Interviewer: The target is a cupin type-2 domain-containing protein from Haloarcula argentinensis, with this sequence: MSDPLIRRTEDIEYDPVDAADGLEKGVLIGEENGGGNLAIRRFTFAPGGNVPKHTNEIEHEQYVLAGQYTVGIEGDEYDVEAGDSLHIPAGAVHWYRNDGDEPGAFLCAVPTGDDEITLQG

The starting design is a 68-residue minibinder: DVDYYGMTVEEFMDEIRHNINVFAEVEVDGDGDNYLVIYDEDEDTYYFIQLTDDEAEEMIAFLKQLNV

In silico complex, binder last:
């Protein structure tokens, strides 16, 4: 049985995602912070930001905290806004674009237990 | 238009970061050679650019940031 964990907002380190434009990532709970099966991350997504097309071997479950932006999934485009929930299937080609004037933010939960993440086509 | 065969690794990173019509990954062939595989949707064309081991390591680390 793992120990209970509370992480305070000021203890979360945020880093730029260099492969994207205007995206910063904070790992809230992950494999090393008391999680064993799930990680939850918080992203901030600046106005004019862009996340290029990519795939991940794992699924993503997301909840939009602030702003509005566009998500592309397998050739379809979806406008999302604060309060929306998203499921991005494992292996799906996806991307993000914030064409607005307001910052976006979202939570992203991913599995960690069976995750052998490798970049592949 | 774009000459992928003339780019440096940093230029590839910049192209991948900003061009929504480009999809990229690193592959290893049967001889153990590393390639940057680029699909350009506008041209509907694949490009295979051989990378050194150091270049491939840099590109893999860059692309792995896209866990989102």
């Amino acid at each position: 049985m793992s120990d209970p964990l509370i992480r305070r907002t000021e203890d979360i380190e945020y880093d730029p995602v260099d492969a994207a434009d205007g995206l910063e990532k904070g790992v809230l709970i992950g494999e090393e912070n008391g999680g064993g099966n799930l990680a939850i991350r918080r992203f901030t997504f600046a106005p004019g930001g862009n996340v290029p097309k990519h795939t991940n071997e794992i699924e993503h479950e997301q909840y939009v905290l602030a702003g509005q932006y566009t998500v592309g999934i397998e050739g379809d485009e979806y406008d999302v806004e604060a309060g929306d929930s998203l499921h991005i299937p494992a292996g799906a080609v996806h991307w993000y674009r914030n064409d607005g004037d307001e910052p976006g933010a979202f939570l992203c939960a991913v599995p960690t237990g069976d995750d052998e993440i490798t970049l592949q086509g | 238009d774009v000459d992928y065969y003339g780019m440096t690794v940093e230029e590839f990173m910049d192209e991948i970061r900003h061009n929504i019509n480009v999809f990229a990954e690193v592959e290893v062939d049967g001889d153990g050679d590393n390639y940057l595989v680029i699909y350009d949707e506008d041209e509907d064309t694949y490009y295979f650019i051989q990378l050194t081991d150091d270049e491939a390591e840099e590109m893999i680390a860059f692309l792995k940031q896209l866990n989102v």

How does it sit?

Designer: Its tail reaches into the target, with binder Val68 among target Leu23, Phe43, Tyr96 and Phe106. Binder Arg17, Phe62, Gln65 and Leu66 meet the target loop around Ala19, while binder Phe23 and Glu41 lie against target Lys53. These structures, like the effects of every swap, are computed rather than measured.

Interviewer: What does asparagine in place of Ile20 do?

Designer: That loop isoleucine only grazes target Asn50 and Lys53. The mutant far outperforms the starting design in silico and becomes the parent. Asn20 hydrogen-bonds to target Asn50 and rests on Trp95, so a small amide seems to suit this partly polar patch.

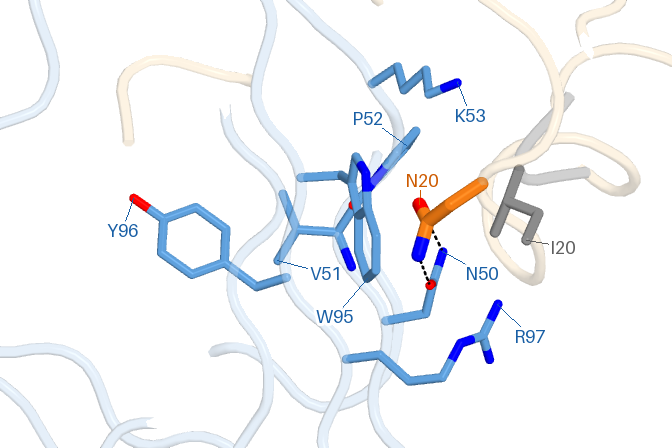
Asparagine (orange) in place of Ile20 (gray), with target residues in blue, including Asn50, Lys53 and Trp95. Each close-up shows one of several predicted models, with close polar atoms joined by dashes; only those that persist from model to model count as bonds in the text.

Interviewer: And lysine in place of His18, tryptophan in place of Phe62 and aspartate in place of Asn67?

Designer: The old residues touch target Asp21, Ala19 and Arg41, respectively. Predicted binding is about unchanged, so the parent stays. Asp67 adds salt bridges to target Lys25 and Arg41, and binder Trp62 still covers target Ala19, but binder Lys18 hardly reaches the target. Gains and losses may cancel.

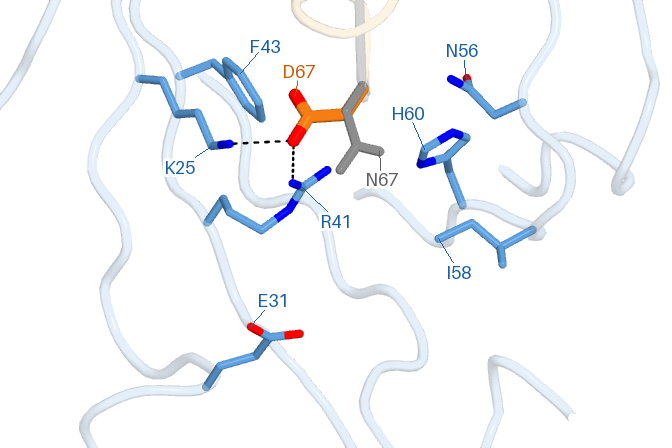
Aspartate in place of Asn67, near target Lys25 and Arg41.

Interviewer: Suppose aspartate in place of Asn67 comes with valine in place of Asn19 and aspartate in place of Glu41.

Designer: All are loop positions. Asn67's backbone bonds to target Arg41, Asn19 brushes target Asn50 and Pro52, and binder Glu41 pairs with target Lys53. This combination is predicted to improve binding, and all three swaps carry forward. Asp67 again forms its salt bridges, Asp41 keeps the lysine pairing, and Val19's backbone bonds to target Asn50 as binder Asn20 loses its bond there. Charge pairing plausibly helps, though this mutant alone cannot apportion credit.

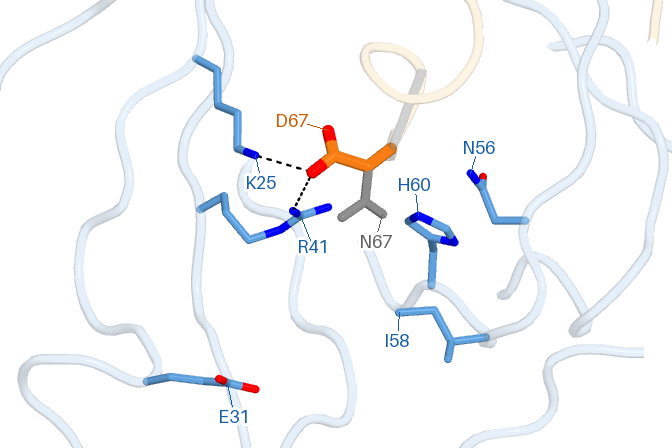
Aspartate in place of Asn67, with target Lys25, Arg41 and Asn56.

Interviewer: What about phenylalanine in place of Glu15 and tyrosine in place of Lys64?

Designer: Neither helix residue touches the target consistently in the parent. The mutant outperforms it in silico and becomes the new parent. The new rings make no lasting contact either. Elsewhere, binder Ile16 meets target Pro52, and target Ala19 trades contact with binder Gln65 for binder Arg17. The effect may be indirect; the contacts don't explain it.

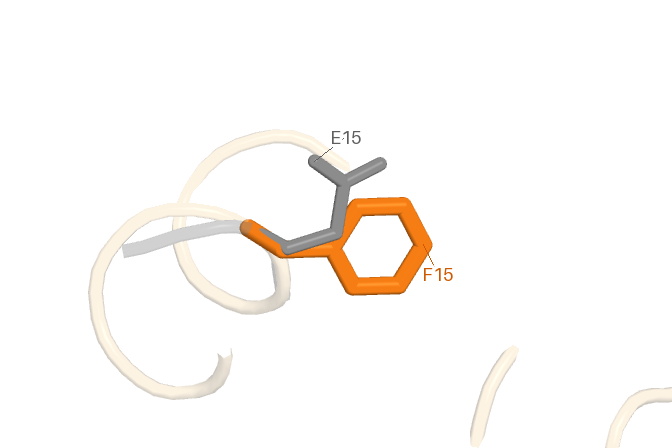
Phenylalanine in place of Glu15, with no target residue close enough to draw.

Interviewer: How does alanine in place of Leu66 fare?

Designer: This tail leucine nestles against target Ala19, Pro52 and His54, its backbone bonding to target His54 and Asn56. The swap is predicted to impair binding. Alanine keeps those bonds but no longer reaches Ala19 or Pro52, suggesting that leucine's bulk usefully bridges two target loops.

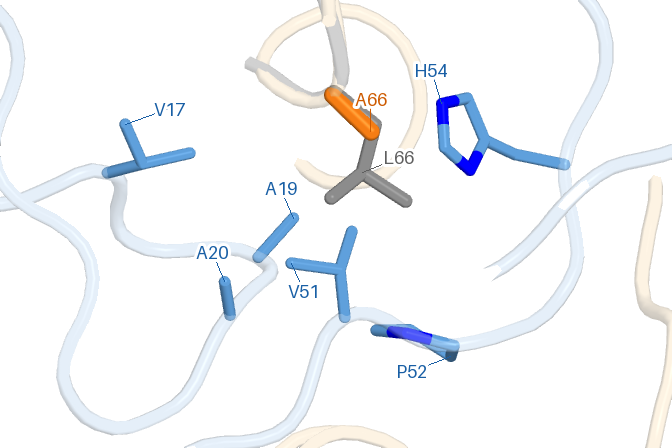
Alanine in place of Leu66, beside target Ala19, Pro52 and His54.

Interviewer: And serine in place of Met7, with glutamate in place of Gln65?

Designer: Met7, in a loop, has no stable target contact; Gln65, on the second helix, lies against target Asp18 and bonds to its backbone. The pair underperforms in silico. Ser7 makes no lasting contact, while Glu65 adds a bond to target Ala19's backbone but brings negative charge near Asp18. Repulsion is a likely cause, though the serine could contribute.

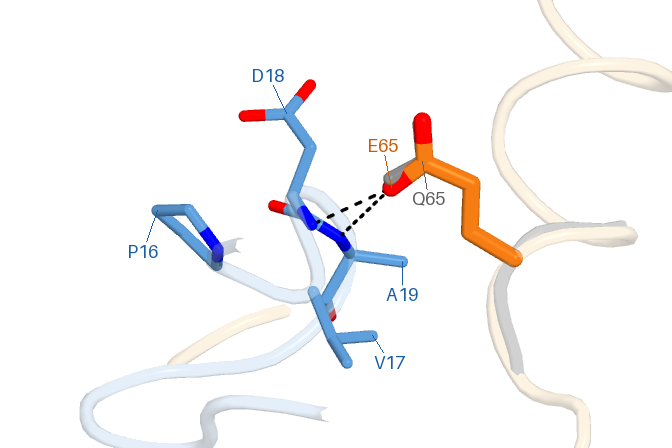
Glutamate in place of Gln65, near target Asp18 and Ala19.

Interviewer: What happens with alanine in place of Phe62 and tyrosine in place of Leu66?

Designer: Both old residues touch target Ala19, and the leucine also meets Pro52 and His54. The swaps are predicted to impair binding severely. No reliable bound arrangement emerges, so there are no contacts to read. Perhaps one swap leaves a gap while the other crowds its site.

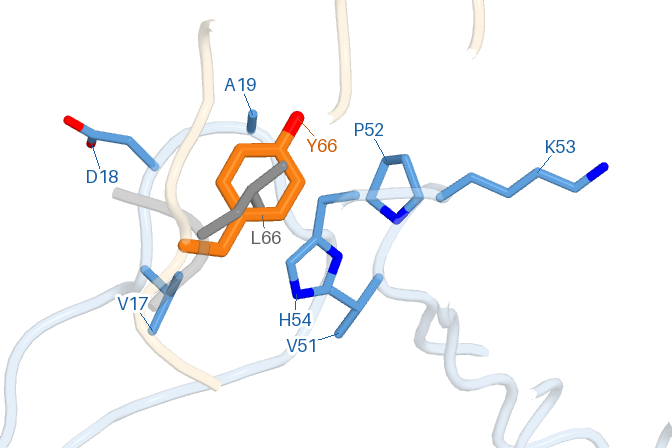
Tyrosine in place of Leu66, with target Ala19, Pro52 and His54.

Interviewer: What about arginine in place of Asn20?

Designer: The parent's asparagine rests on target Trp95. In silico, this mutant underperforms. Arginine keeps that contact and extends to target Arg97, where two neighbouring positive charges probably cost more than the extra contact gains.

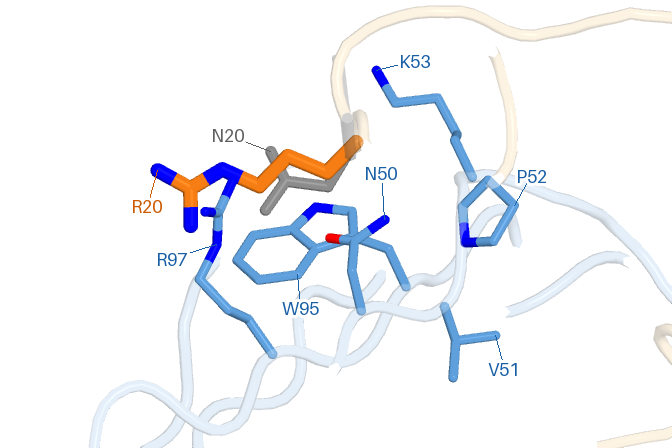
Arginine in place of Asn20, near target Trp95 and Arg97.

Interviewer: And leucine in place of Phe62?

Designer: That ring, on the second helix, lies over target Ala19. The mutant underperforms by a wide margin in silico. Leucine only skims Ala19, and neighbouring contacts rearrange. Hydrophobicity alone seems insufficient; a broad, flat ring probably covers this loop better.

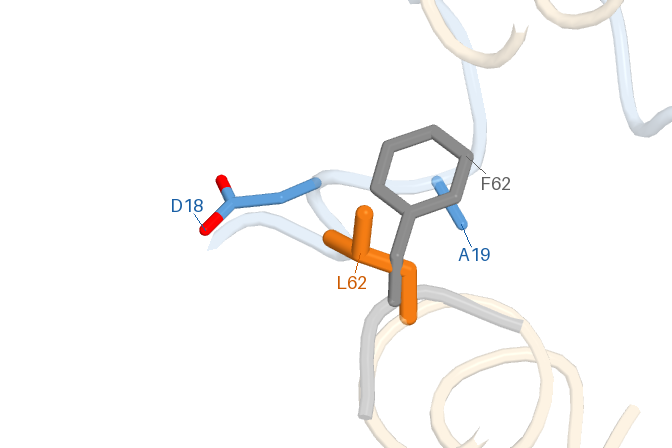
Leucine in place of Phe62, beside target Asp18 and Ala19.

Interviewer: Consider isoleucine in place of Val19, glutamine in place of Asn21 and tryptophan in place of Asp41.

Designer: Val19's backbone bonds to target Asn50; Asn21 grazes target Lys53, with which Asp41 forms a salt bridge. Together the swaps are predicted to impair binding greatly. Ile19 keeps its bond, Gln21 has no consistent contact, and Trp41 touches the lysine without pairing its charge. The lost salt bridge is a plausible cause, but it isn't isolated.

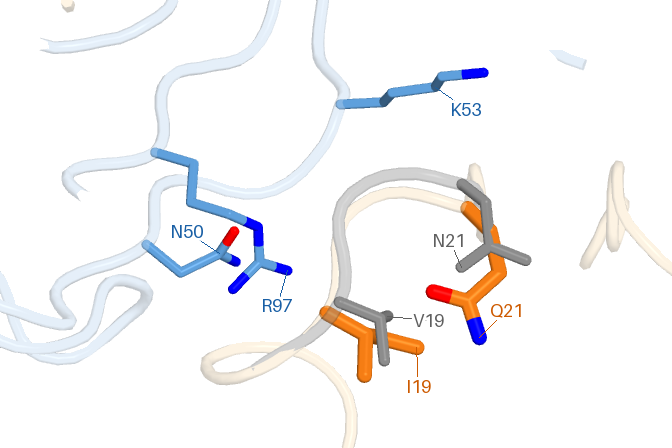
Isoleucine in place of Val19 and glutamine in place of Asn21, with target Asn50, Lys53 and Arg97.

Interviewer: How about alanine in place of Phe23, glutamate in place of Asp67 and isoleucine in place of Val68?

Designer: Phe23, on the first strand, spans target Lys53, His54 and Thr55. Binder Asp67 pairs with target Lys25 and Arg41, and the valine occupies the hydrophobic pocket. The mutant underperforms in silico. Ile68 keeps the pocket contacts, but Ala23 touches only target Lys53, and Glu67 loses both salt bridges despite its unchanged charge. Either loss could be responsible.

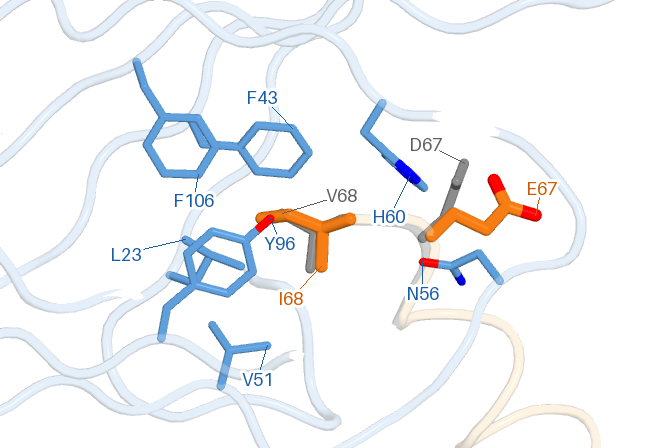
Isoleucine in place of Val68 and glutamate in place of Asp67, with target Leu23, Phe43, Tyr96 and Phe106.

Interviewer: And histidine in place of Arg17, alanine in place of Val22 and asparagine in place of Asp41?

Designer: Arg17, on the first helix, bonds to target Asp18 and Asn50 and lies along Ala19 and Ala20. Binder Val22 brushes target Lys53, the aspartate's partner. This mutant heavily underperforms in silico and cannot be placed reliably on the target. Losing arginine's reach and aspartate's charge may both matter.

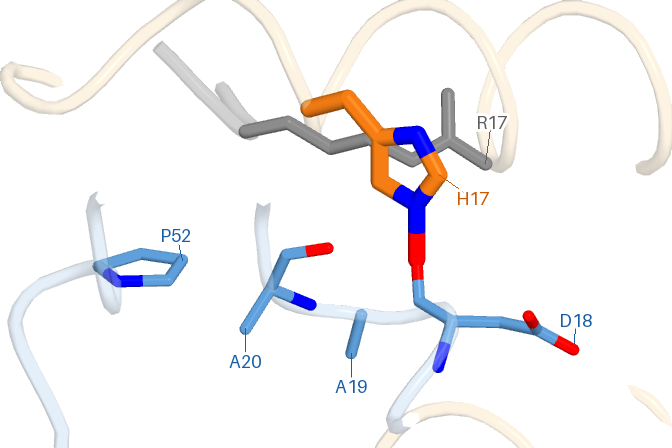
Histidine in place of Arg17, with target Asp18, Ala19 and Ala20.

Interviewer: What does glutamate in place of Asp41 do alone?

Designer: It restores the starting residue where aspartate now pairs with target Lys53. The swap is predicted to impair binding. Glutamate keeps the salt bridge and even lies against the lysine, so the contacts offer no clear explanation. The result does suggest that the shorter acid contributes to the earlier three-swap gain.

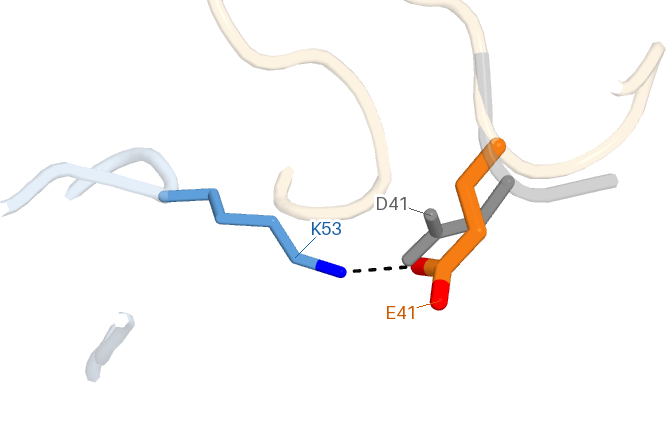
Glutamate in place of Asp41, beside target Lys53.

Interviewer: What about methionine in place of Phe62 with isoleucine in place of Leu66?

Designer: The old residues share target Ala19, with leucine also meeting Pro52, His54 and Asn56. The pair is predicted to impair binding sharply. Met62 leaves target Ala19 and just grazes Thr55. Binder Ile66 keeps its packing but loses the backbone bond to target His54, and binder Ile16, Arg17 and Gln65 lose contacts too. The missing ring and altered branching may both loosen the fit.

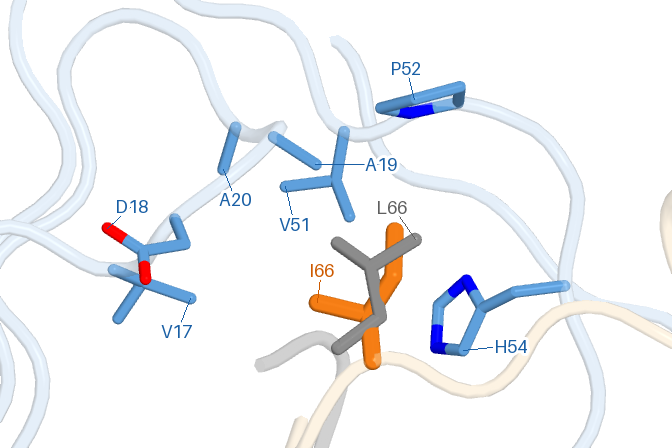
Isoleucine in place of Leu66, near target Ala19, Pro52 and His54.

Interviewer: And lysine in place of Val22, tryptophan in place of Phe23 and histidine in place of Leu66?

Designer: All three old residues meet the target loop from Pro52 to Asn56, the valine only lightly. In silico, the mutant greatly underperforms the parent. Its placement is too uncertain to interpret, although added bulk and polarity could disrupt packing along that loop.

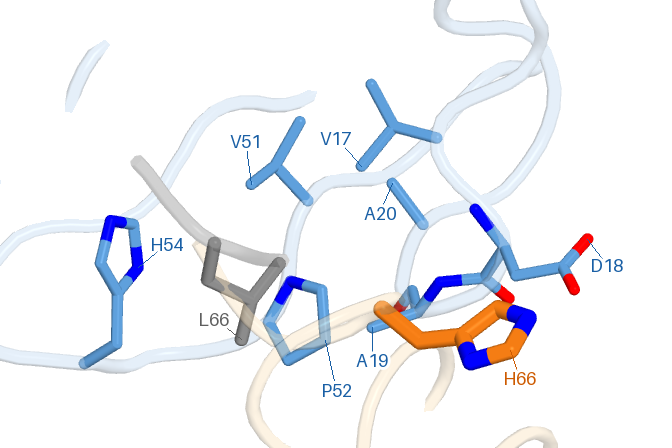
Histidine in place of Leu66, overlaid on the parent's pose, with target Ala19, Pro52 and His54.

Interviewer: How does valine in place of Asn20 fare with isoleucine in place of Leu66?

Designer: The asparagine touches target Trp95, and the leucine links target Ala19 with Pro52 and His54. This mutant underperforms in silico. Val20 touches target Trp95 and Arg97, but binder Ile66 again lacks the bond to target His54, and binder Val68 loses target Leu23. Branching near the backbone may shift the tail, though isoleucine is never tested alone here.

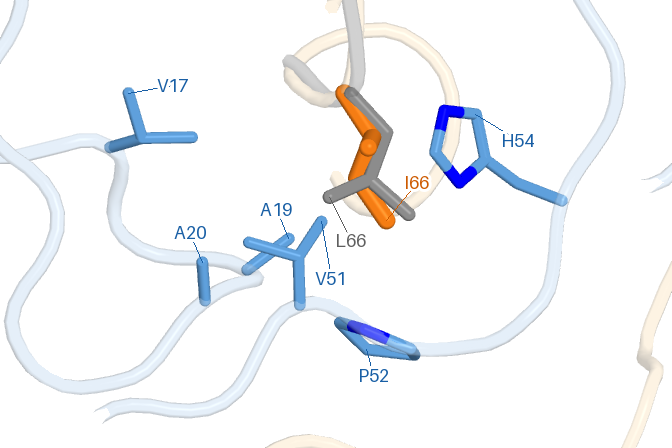
Isoleucine in place of Leu66, with target Ala19, Val51, Pro52 and His54.

Interviewer: Which design comes out best?

Designer: The current parent, carrying Phe15, Val19, Asn20, Asp41, Tyr64 and Asp67. It far outperforms the start in silico, and its interface is predicted with confidence. Its sequence is: DVDYYGMTVEEFMDFIRHVNNVFAEVEVDGDGDNYLVIYDDDEDTYYFIQLTDDEAEEMIAFLYQLDV

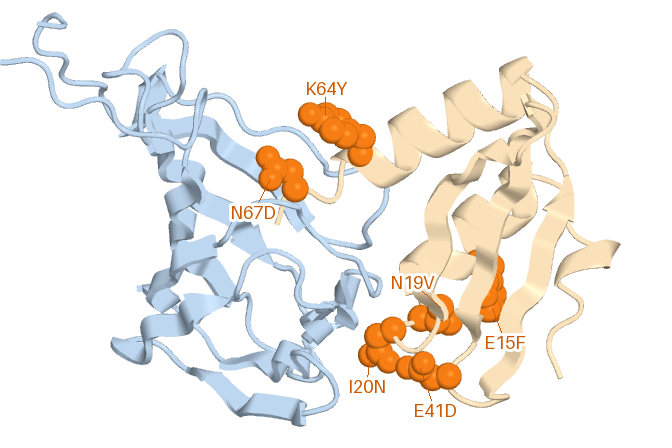
The final complex, with the target pale blue, the binder pale orange and side chains that differ from the start as orange spheres.

Interviewer: So what does this target want from a binder?

Designer: The predictions favor a tail held by backbone hydrogen bonds, with Leu66 bridging two target loops, Val68 in the hydrophobic pocket and Asp67 facing target Lys25 and Arg41. Around it, they favor an aromatic ring at binder position 62 over target Ala19, a small amide at 20 beside target Trp95, and a short acid at 41 for target Lys53. Binder Arg17 and Phe23 look worth keeping, though both are changed only alongside other swaps.

They disfavor shrinking binder Leu66, and every mutant with isoleucine or a ring there also fares worse. They likewise argue against nonaromatic residues at 62, lengthening the acids at 41 and 67, and placing like charges beside target Asp18 or Arg97.